The target was an XRE family transcriptional regulator from Bacteroidota, or possibly one domain of it, and the binder was a nanobody of 121 residues.

Target sequence: MENTNRNFRSSIYAKDIANITGKSVKSAGRLIIKIKRDLGKDNHQILTINEFCKYMGLELKDILGSLNL

Starting nanobody: QVQLQESGGGLVQPGGSLRLSCAASGRTLRILAGSWFRQAPGKEREFVAVANLVGNGTFYADSVQGRFTVSRDDAKNTVYLQMNSLKPEDTAVYYCAIRMEDDDGEDRVYWGQGTQVTVSA

In silico complex, binder last:
């Protein structure tokens, strides 16, 4: 009951980051690559919303309005 | 209890420089990430720069790359933004956000109150 399907997406995509930061989708994609590298993730691994927030020094509440969830 | 003190804003001519500081006071904490955002009147808040503990990583908005430098002084619990070659379009209220690990092991994010930067001839 407490784990609804609406909470399945933990991924953050370039479009989300573009909305959050005011940057182009291309620039947001480069940020994803940079964050993954700094976290030691492989290219095939996803970047999570939580990882993005931690990297940027933000909380989920700071970006909720920019996420289309 | 952590309080952020932002300083270093003001009025500057185009081509000038300012250094913003965002100092955390209170208990001894470890900065995990510090970032700067800015908001001009009538516009949405936009990302400027981030410095984080992981890999000593920094990242900059394209509009400030090469002109701004973000840094941390962990001994002083302070994040800095050195702004060189300032342009009128850099005019905005600048906000810092600092993510810290407190002594009970929880991450918390603190926001500064904002400091005005005005670049005008």
């Amino acid at each position: 009951m407490e784990n609804t399907n609406r909470n399945f997406r933990s991924s953050i995509y370039a479009k989300d980051i573009a909305n959050i930061t005011g940057k182009s989708v291309k620039s947001a994609g480069r940020l994803i690559i940079k964050i993954k590298r700094d976290l030691g993730k492989d290219n095939h691994q996803i970047l999570t919303i939580n990882e993005f927030c931690k990297y940027m020094g933000l909380e989920l509440k700071d970006i909720l309005g920019s996420l289309n969830l | 209890q952590v309080q952020l003190q932002e300083s270093g804003g003001g009025l500057v001519q185009p081509g000038g420089s300012l250094r913003l500081s965002c100092a955390a006071s209170g208990r001894t904490l470890r900065i995990l990430a510090g970032s700067w955002f800015r908001q001009a009147p009538g516009k949405e808040r936009e990302f400027v720069a981030v410095a984080n503990l992981v890999g000593n990583g920094t990242f900059y908005a394209d509009s400030v790359q090469g002109r701004f430098t973000v840094s941390r002084d962990d001994a002083k619990n302070t994040v800095y933004l050195q702004m060189n070659s300032l342009k009128p379009e850099d005019t905005a209220v600048y906000y810092c956000a600092i993510r810290m690990e407190d002594d009970d092991g929880e991450d918390r994010v603190y926001w500064g109150q904002g400091t005005q930067v005005t670049v005008s001839a």

The site comprised helical residues, including target Leu31, Lys34, Asp38, Tyr55 and Met56, and loop residues such as Lys23, Gly57 and Leu58. Numbering ran sequentially along each chain, without an antibody scheme. All structures and binding effects were computed rather than measured. Substitutions refer to the nanobody, and each variant was compared with the parent sequence, the best design up to that point.

The first variant combined T28S, G57S, D104S and D107E. Binder Gly57 had grazed target Asp38 and Tyr55, Asp107 had grazed target Lys54, and the others had no steady contact. The predicted verdict was stabilizing for binding. Ser57, in CDR2, hydrogen-bonded to target Lys34, Asp38 and Tyr55, while the other positions gained nothing. Its hydroxyl was the likeliest cause, though not tested alone. All four substitutions entered the parent sequence.

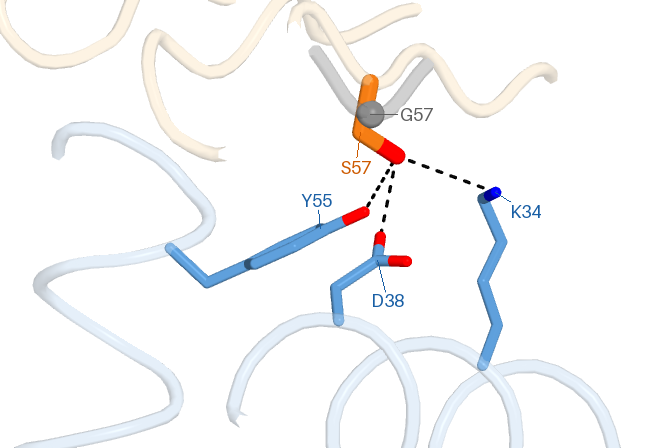
G57S is shown near target Lys34, Asp38 and Tyr55, with the old side chain gray, the new one orange and target residues blue. Throughout, dashed lines are the polar contacts of just the one model drawn; some don't hold up in repeat predictions, and the text doesn't count them.

E107Y replaced a CDR3 glutamate that lightly touched target Lys54. This was predicted to hurt binding, and no reliable pose emerged. Losing a negative charge near the lysine may have mattered, but so faint a contact explained little.

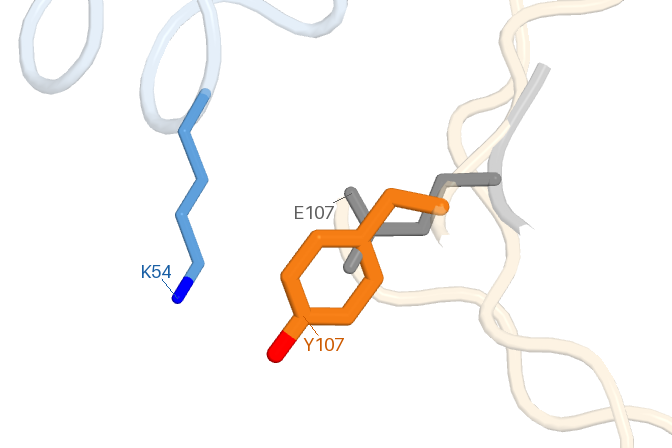
E107Y is shown with target Lys54.

N52Y altered a CDR2 asparagine that lay against target Tyr55 and hydrogen-bonded to its backbone. The modelled interaction lost much of the parent sequence's strength. The variant could not be placed confidently, perhaps because a bulky ring fitted poorly where a small amide had reached the backbone.

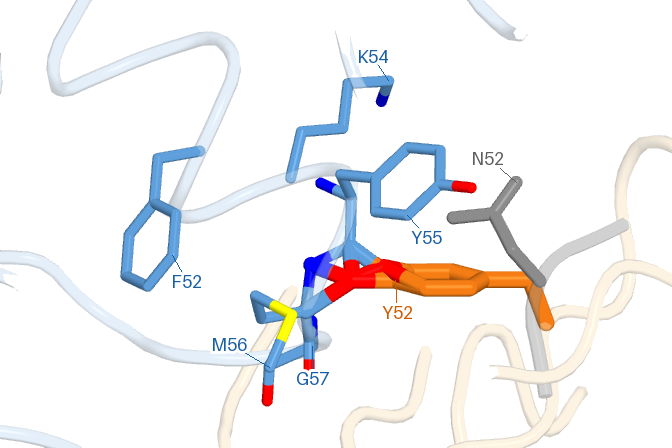
N52Y is shown with target Lys54, Tyr55 and Met56.

T58Y came with R99H. The backbone of binder Thr58 had hydrogen-bonded to target Lys34. Arg99, in CDR3, had rested on target Lys54 and Gly57 and bonded to the backbone of target Leu58, despite the lysine's like charge. The computed result was a large loss, with no dependable pose. Histidine probably lacked arginine's reach, although either substitution could have been responsible.

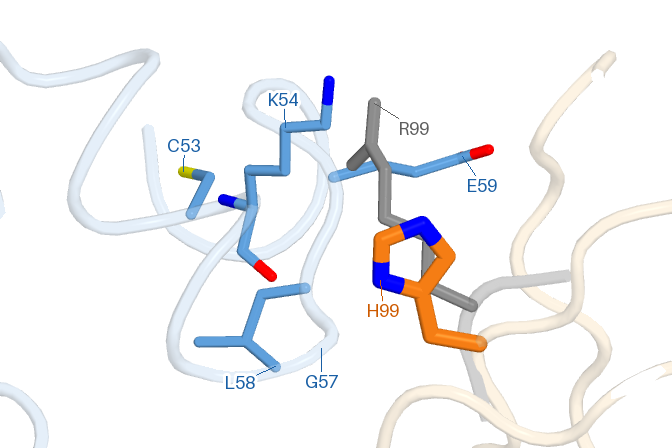
R99H is shown with target Lys54, Gly57 and Leu58.

F59L and I98V trimmed two binder side chains: Phe59, which covered target Lys23, Leu31 and Lys34, and Ile98, which brushed target Gly57. Modeling suggested that the binder retained about the same affinity. Leu59 contacted only target Leu31, and Val98 still brushed the glycine, so hydrophobic contact with Leu31 may have been enough. Neither substitution was carried forward.

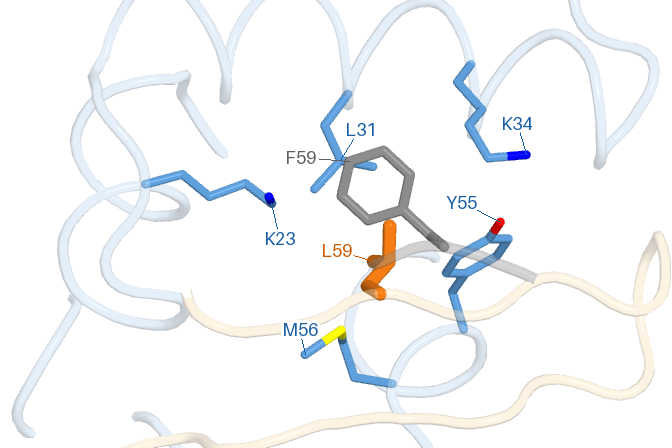
F59L is shown with target Lys23, Leu31 and Lys34.

G34A in CDR1 and E106V in CDR3 changed residues with no steady target contact. Introducing them was expected to raise binding. Ala34 just reached target Met56, Val106 touched nothing consistently, and binder Val109 lost a backbone hydrogen bond to target Glu59. These contacts did not explain the gain, though alanine may have stiffened its loop. Both substitutions joined the parent sequence.

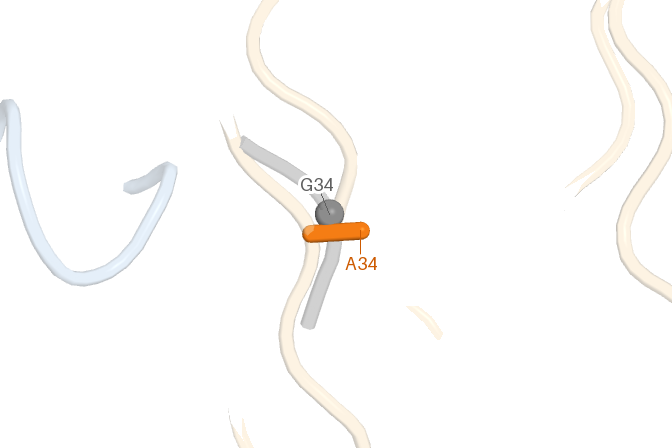
G34A is shown, with no target residue close enough to draw.

Another variant carried A34P, S35L, V50I and R99K. Binder Ala34 and Val50 had touched target Met56, Ser35 had hydrogen-bonded to its backbone, and Arg99 had bonded to the target Leu58 backbone. The predicted verdict was strongly destabilizing for binding, and no credible pose was found. Leucine could not supply the serine's hydrogen bond, and proline may have distorted CDR1, but no single cause was isolated.

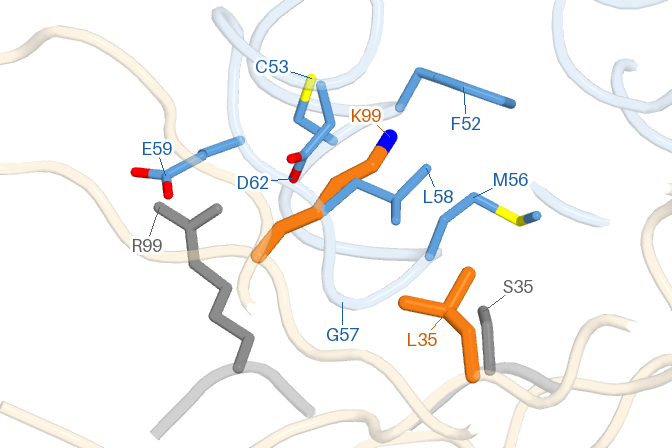
R99K and S35L are shown near target Met56 and Leu58, with the variant laid onto the earlier design's pose.

A33V, N56G, S57G and R108S followed. Binder Ala33 had skimmed target Lys54 through Gly57, Ser57 had hydrogen-bonded to target Asp38 and Tyr55, and the others had no steady partner. The set was predicted to hurt binding badly. Val33 pressed against target Tyr55, Met56 and Gly57, but binder Gly56, Gly57 and Ser108 made only glancing contacts. The lost hydroxyl and a more flexible CDR2 plausibly outweighed the added packing.

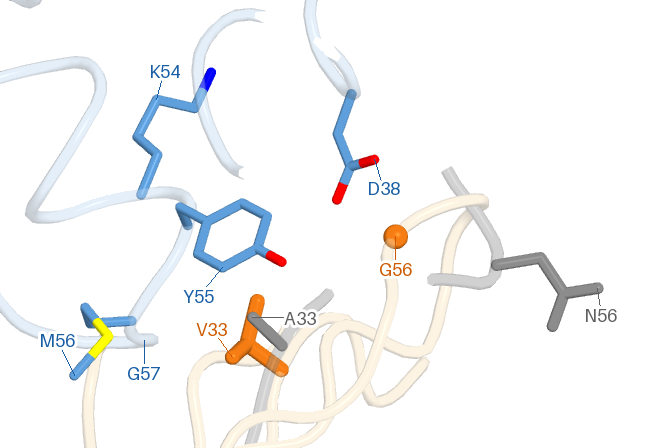
A33V and N56G are shown with target Asp38, Tyr55 and Met56.

G55Y put a ring on a CDR2 glycine that had no steady target contact. The modelled interaction gained greatly in strength over the parent sequence. Binder Tyr55 settled against target Asp38, Leu39 and Tyr55, while Ser57 gave up its bond to the target tyrosine. The ring probably buried surface that glycine had left uncovered. As the only substitution, G55Y accounted for the gain and entered the parent sequence.

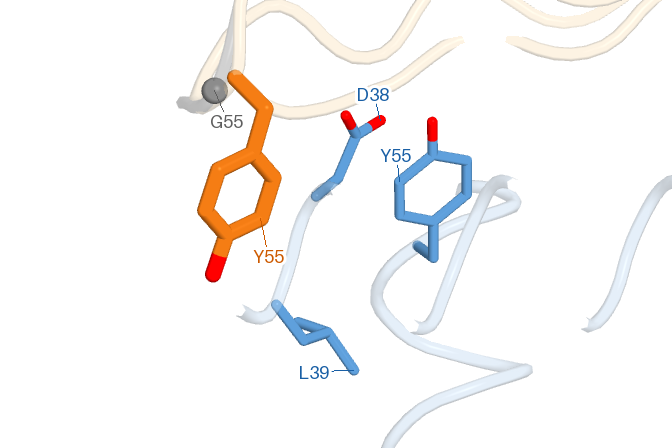
G55Y is shown with target Asp38, Leu39 and Tyr55.

S35R and R99E replaced the binder residues that bonded to the backbone at target Met56 and Leu58. The computed result was a heavy loss, without a trustworthy pose. Glutamate might have attracted target Lys54, but it could not donate a hydrogen bond as arginine did, and Arg35 may have been too large.

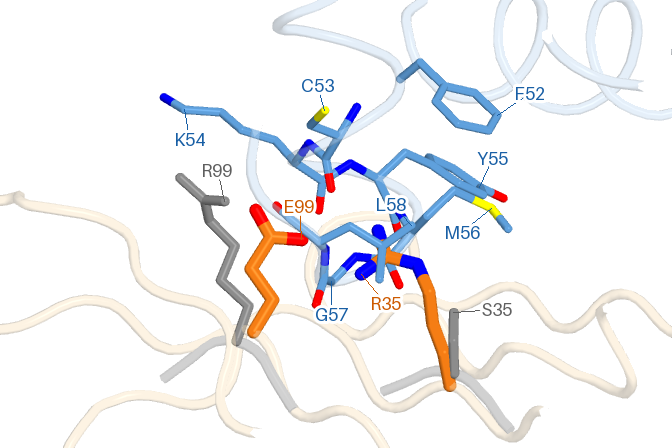
R99E and S35R are shown near target Lys54, Met56 and Leu58, with the variant laid onto the earlier design's pose.

S35E, S57Y, T58N and R99L changed those same backbone partners, along with binder Ser57, bonded to target Asp38, and Thr58, which grazed target Lys34. Modeling suggested that the binder lost much of its affinity. It adopted a different pose, with Glu35 against target Phe8, Arg9 and Ser10, Tyr57 on target Leu60 and Leu69, and Leu99 on target Thr48. Removing several polar anchors at once probably cost it the original site.

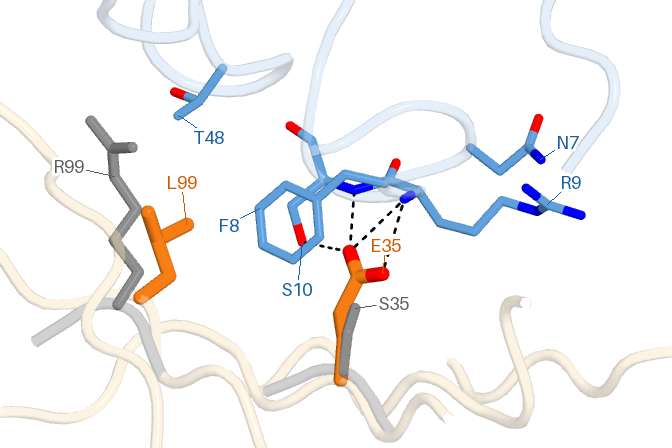
R99L and S35E are shown near target Phe8, Arg9, Ser10 and Thr48, with the old binder laid onto the new pose.

N52I and S57D replaced the binder's hydrogen-bond partners for the target Tyr55 backbone and Asp38. Introducing them was expected to lower binding sharply. Ile52 contacted target Tyr55 and Met56 without a hydrogen bond. Asp57 formed a salt bridge with target Lys34 and bonded to Tyr55, but lay near the like-charged Asp38. The pose shifted, and despite some new framework contacts, binder Ser35 lost its bond to target Met56 and Glu46 its salt bridge to target Lys23. The new ion pair apparently could not compensate.

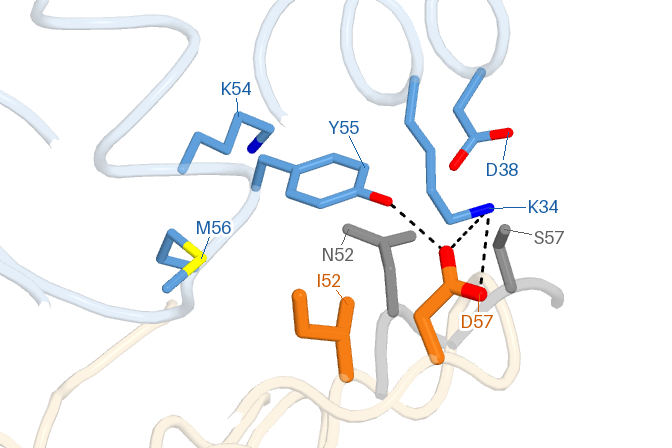
S57D and N52I are shown with target Lys34, Asp38 and Tyr55.

N52S, Y55N, R99A and V109I spanned two loops. Binder Asn52 and Tyr55 had flanked target Tyr55, while Arg99 and Val109 had covered the target loop around Gly57 and Leu58. The predicted verdict was strongly destabilizing, with no reliable pose. Shrinking three contacting side chains likely removed too much of the interface, though their shares were unknown.

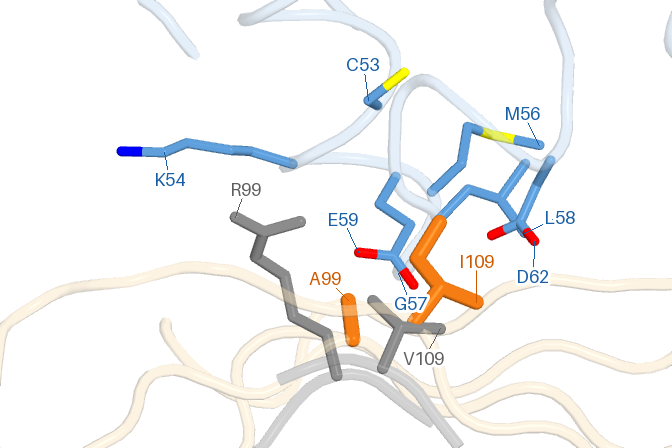
V109I and R99A are shown near target Gly57, Leu58 and Glu59, with the variant laid onto the earlier design's pose.

N52Q lengthened the amide bonded to the target Tyr55 backbone, and E107Y replaced the glutamate near target Lys54. The pair was predicted to hurt binding severely. Gln52 kept the hydrogen bond and packing, while Tyr107 had no steady contact. Binder Arg45 gained a bond to the target Asp62 backbone, but Arg99 lost its bond to target Leu58 and Glu46 its packing on target Lys23. The longer amide may have nudged the interface, but E107Y had already been unfavorable alone.

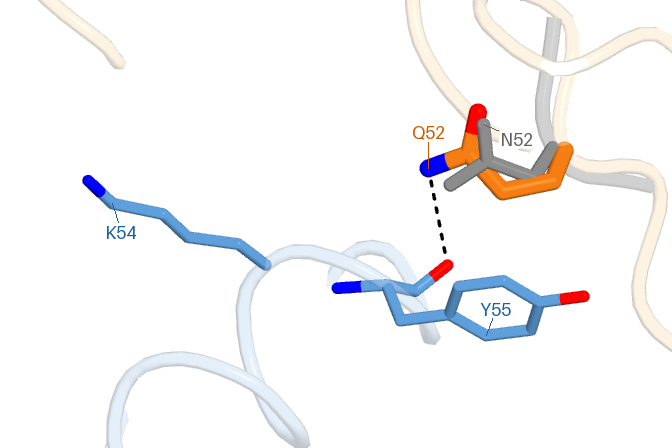
N52Q is shown with target Lys54 and Tyr55.

A33P, Y55H, R99L and V109L came together. Binder Tyr55 had covered target Asp38, Leu39 and Tyr55, and the other three had lain along target Lys54 to Glu59. The modelled interaction was far weaker than that of the parent sequence, and its pose was uncertain. A smaller ring, the loss of arginine's hydrogen bond or a proline in CDR1 could each have contributed.

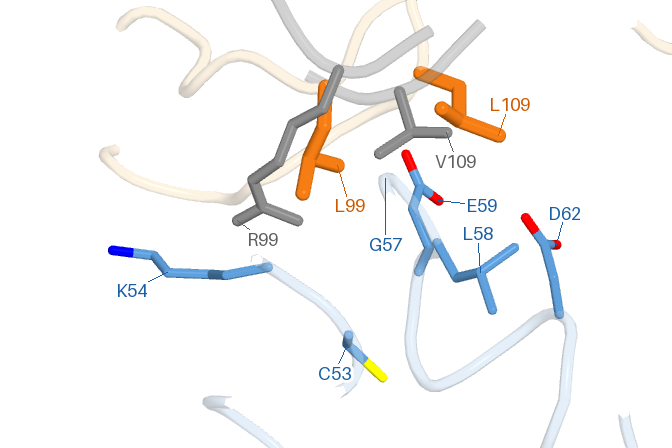
R99L and V109L are shown with target Lys54, Gly57, Leu58 and Glu59.

Y55D and F59N replaced two CDR2 rings, one on target Asp38, Leu39 and Tyr55, the other on target Arg30, Leu31 and Lys34. The computed result was a large loss, with no convincing pose. Both substitutions removed hydrophobic surface, and Asp55 may also have been repelled by target Asp38.

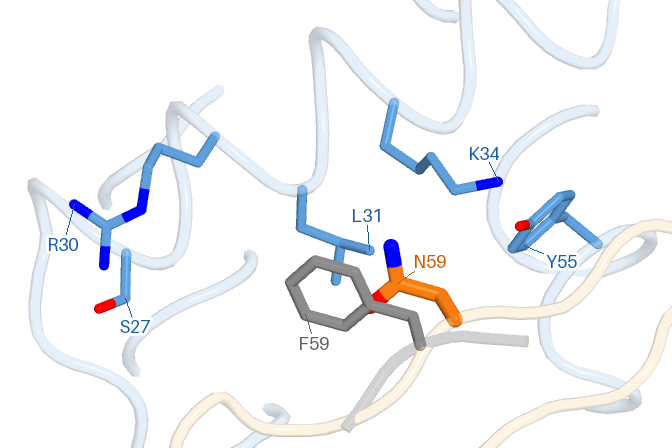
F59N is shown with target Arg30, Leu31 and Lys34.

The best design overall was the G55Y variant, which also carried T28S, G34A, G57S, D104S, E106V and D107E. It had a confidently modelled interface and was predicted to bind far better than the starting nanobody.

Final sequence: QVQLQESGGGLVQPGGSLRLSCAASGRSLRILAASWFRQAPGKEREFVAVANLVYNSTFYADSVQGRFTVSRDDAKNTVYLQMNSLKPEDTAVYYCAIRMEDDSGVERVYWGQGTQVTVSA

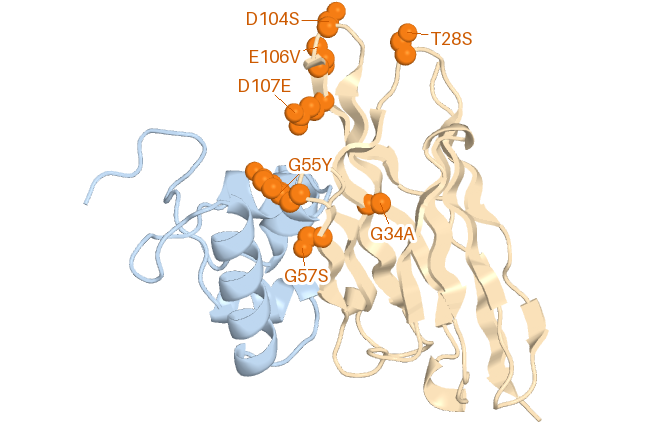
The final complex is shown with the target pale blue, the binder pale orange and side chains that differ from the start as orange spheres.

The predictions favored a binder that combined hydrophobic cover with hydrogen bonds to the target backbone. In CDR2, that meant tyrosine at position 55 against target Asp38, Leu39 and Tyr55, serine at 57 beside target Asp38, and phenylalanine, or possibly leucine, at 59 over target Leu31. Binder Asn52, Ser35 and Arg99 bonded to the backbone of target Tyr55, Met56 and Leu58, respectively. Every variant that replaced one of them fared far worse, although only Asn52 was tested alone.

Around this core, binder Phe47 and Val50 covered target Met56, and Phe37, Val109 and Trp111 covered target Leu58, while binder Glu46 and Asp62 paired with target Lys23 and Arg30. The models argued against tyrosine at binder positions 52 and 107 and, less directly, against bulk at 35, acidic residues beside target Asp38, and small polar replacements for the CDR2 rings.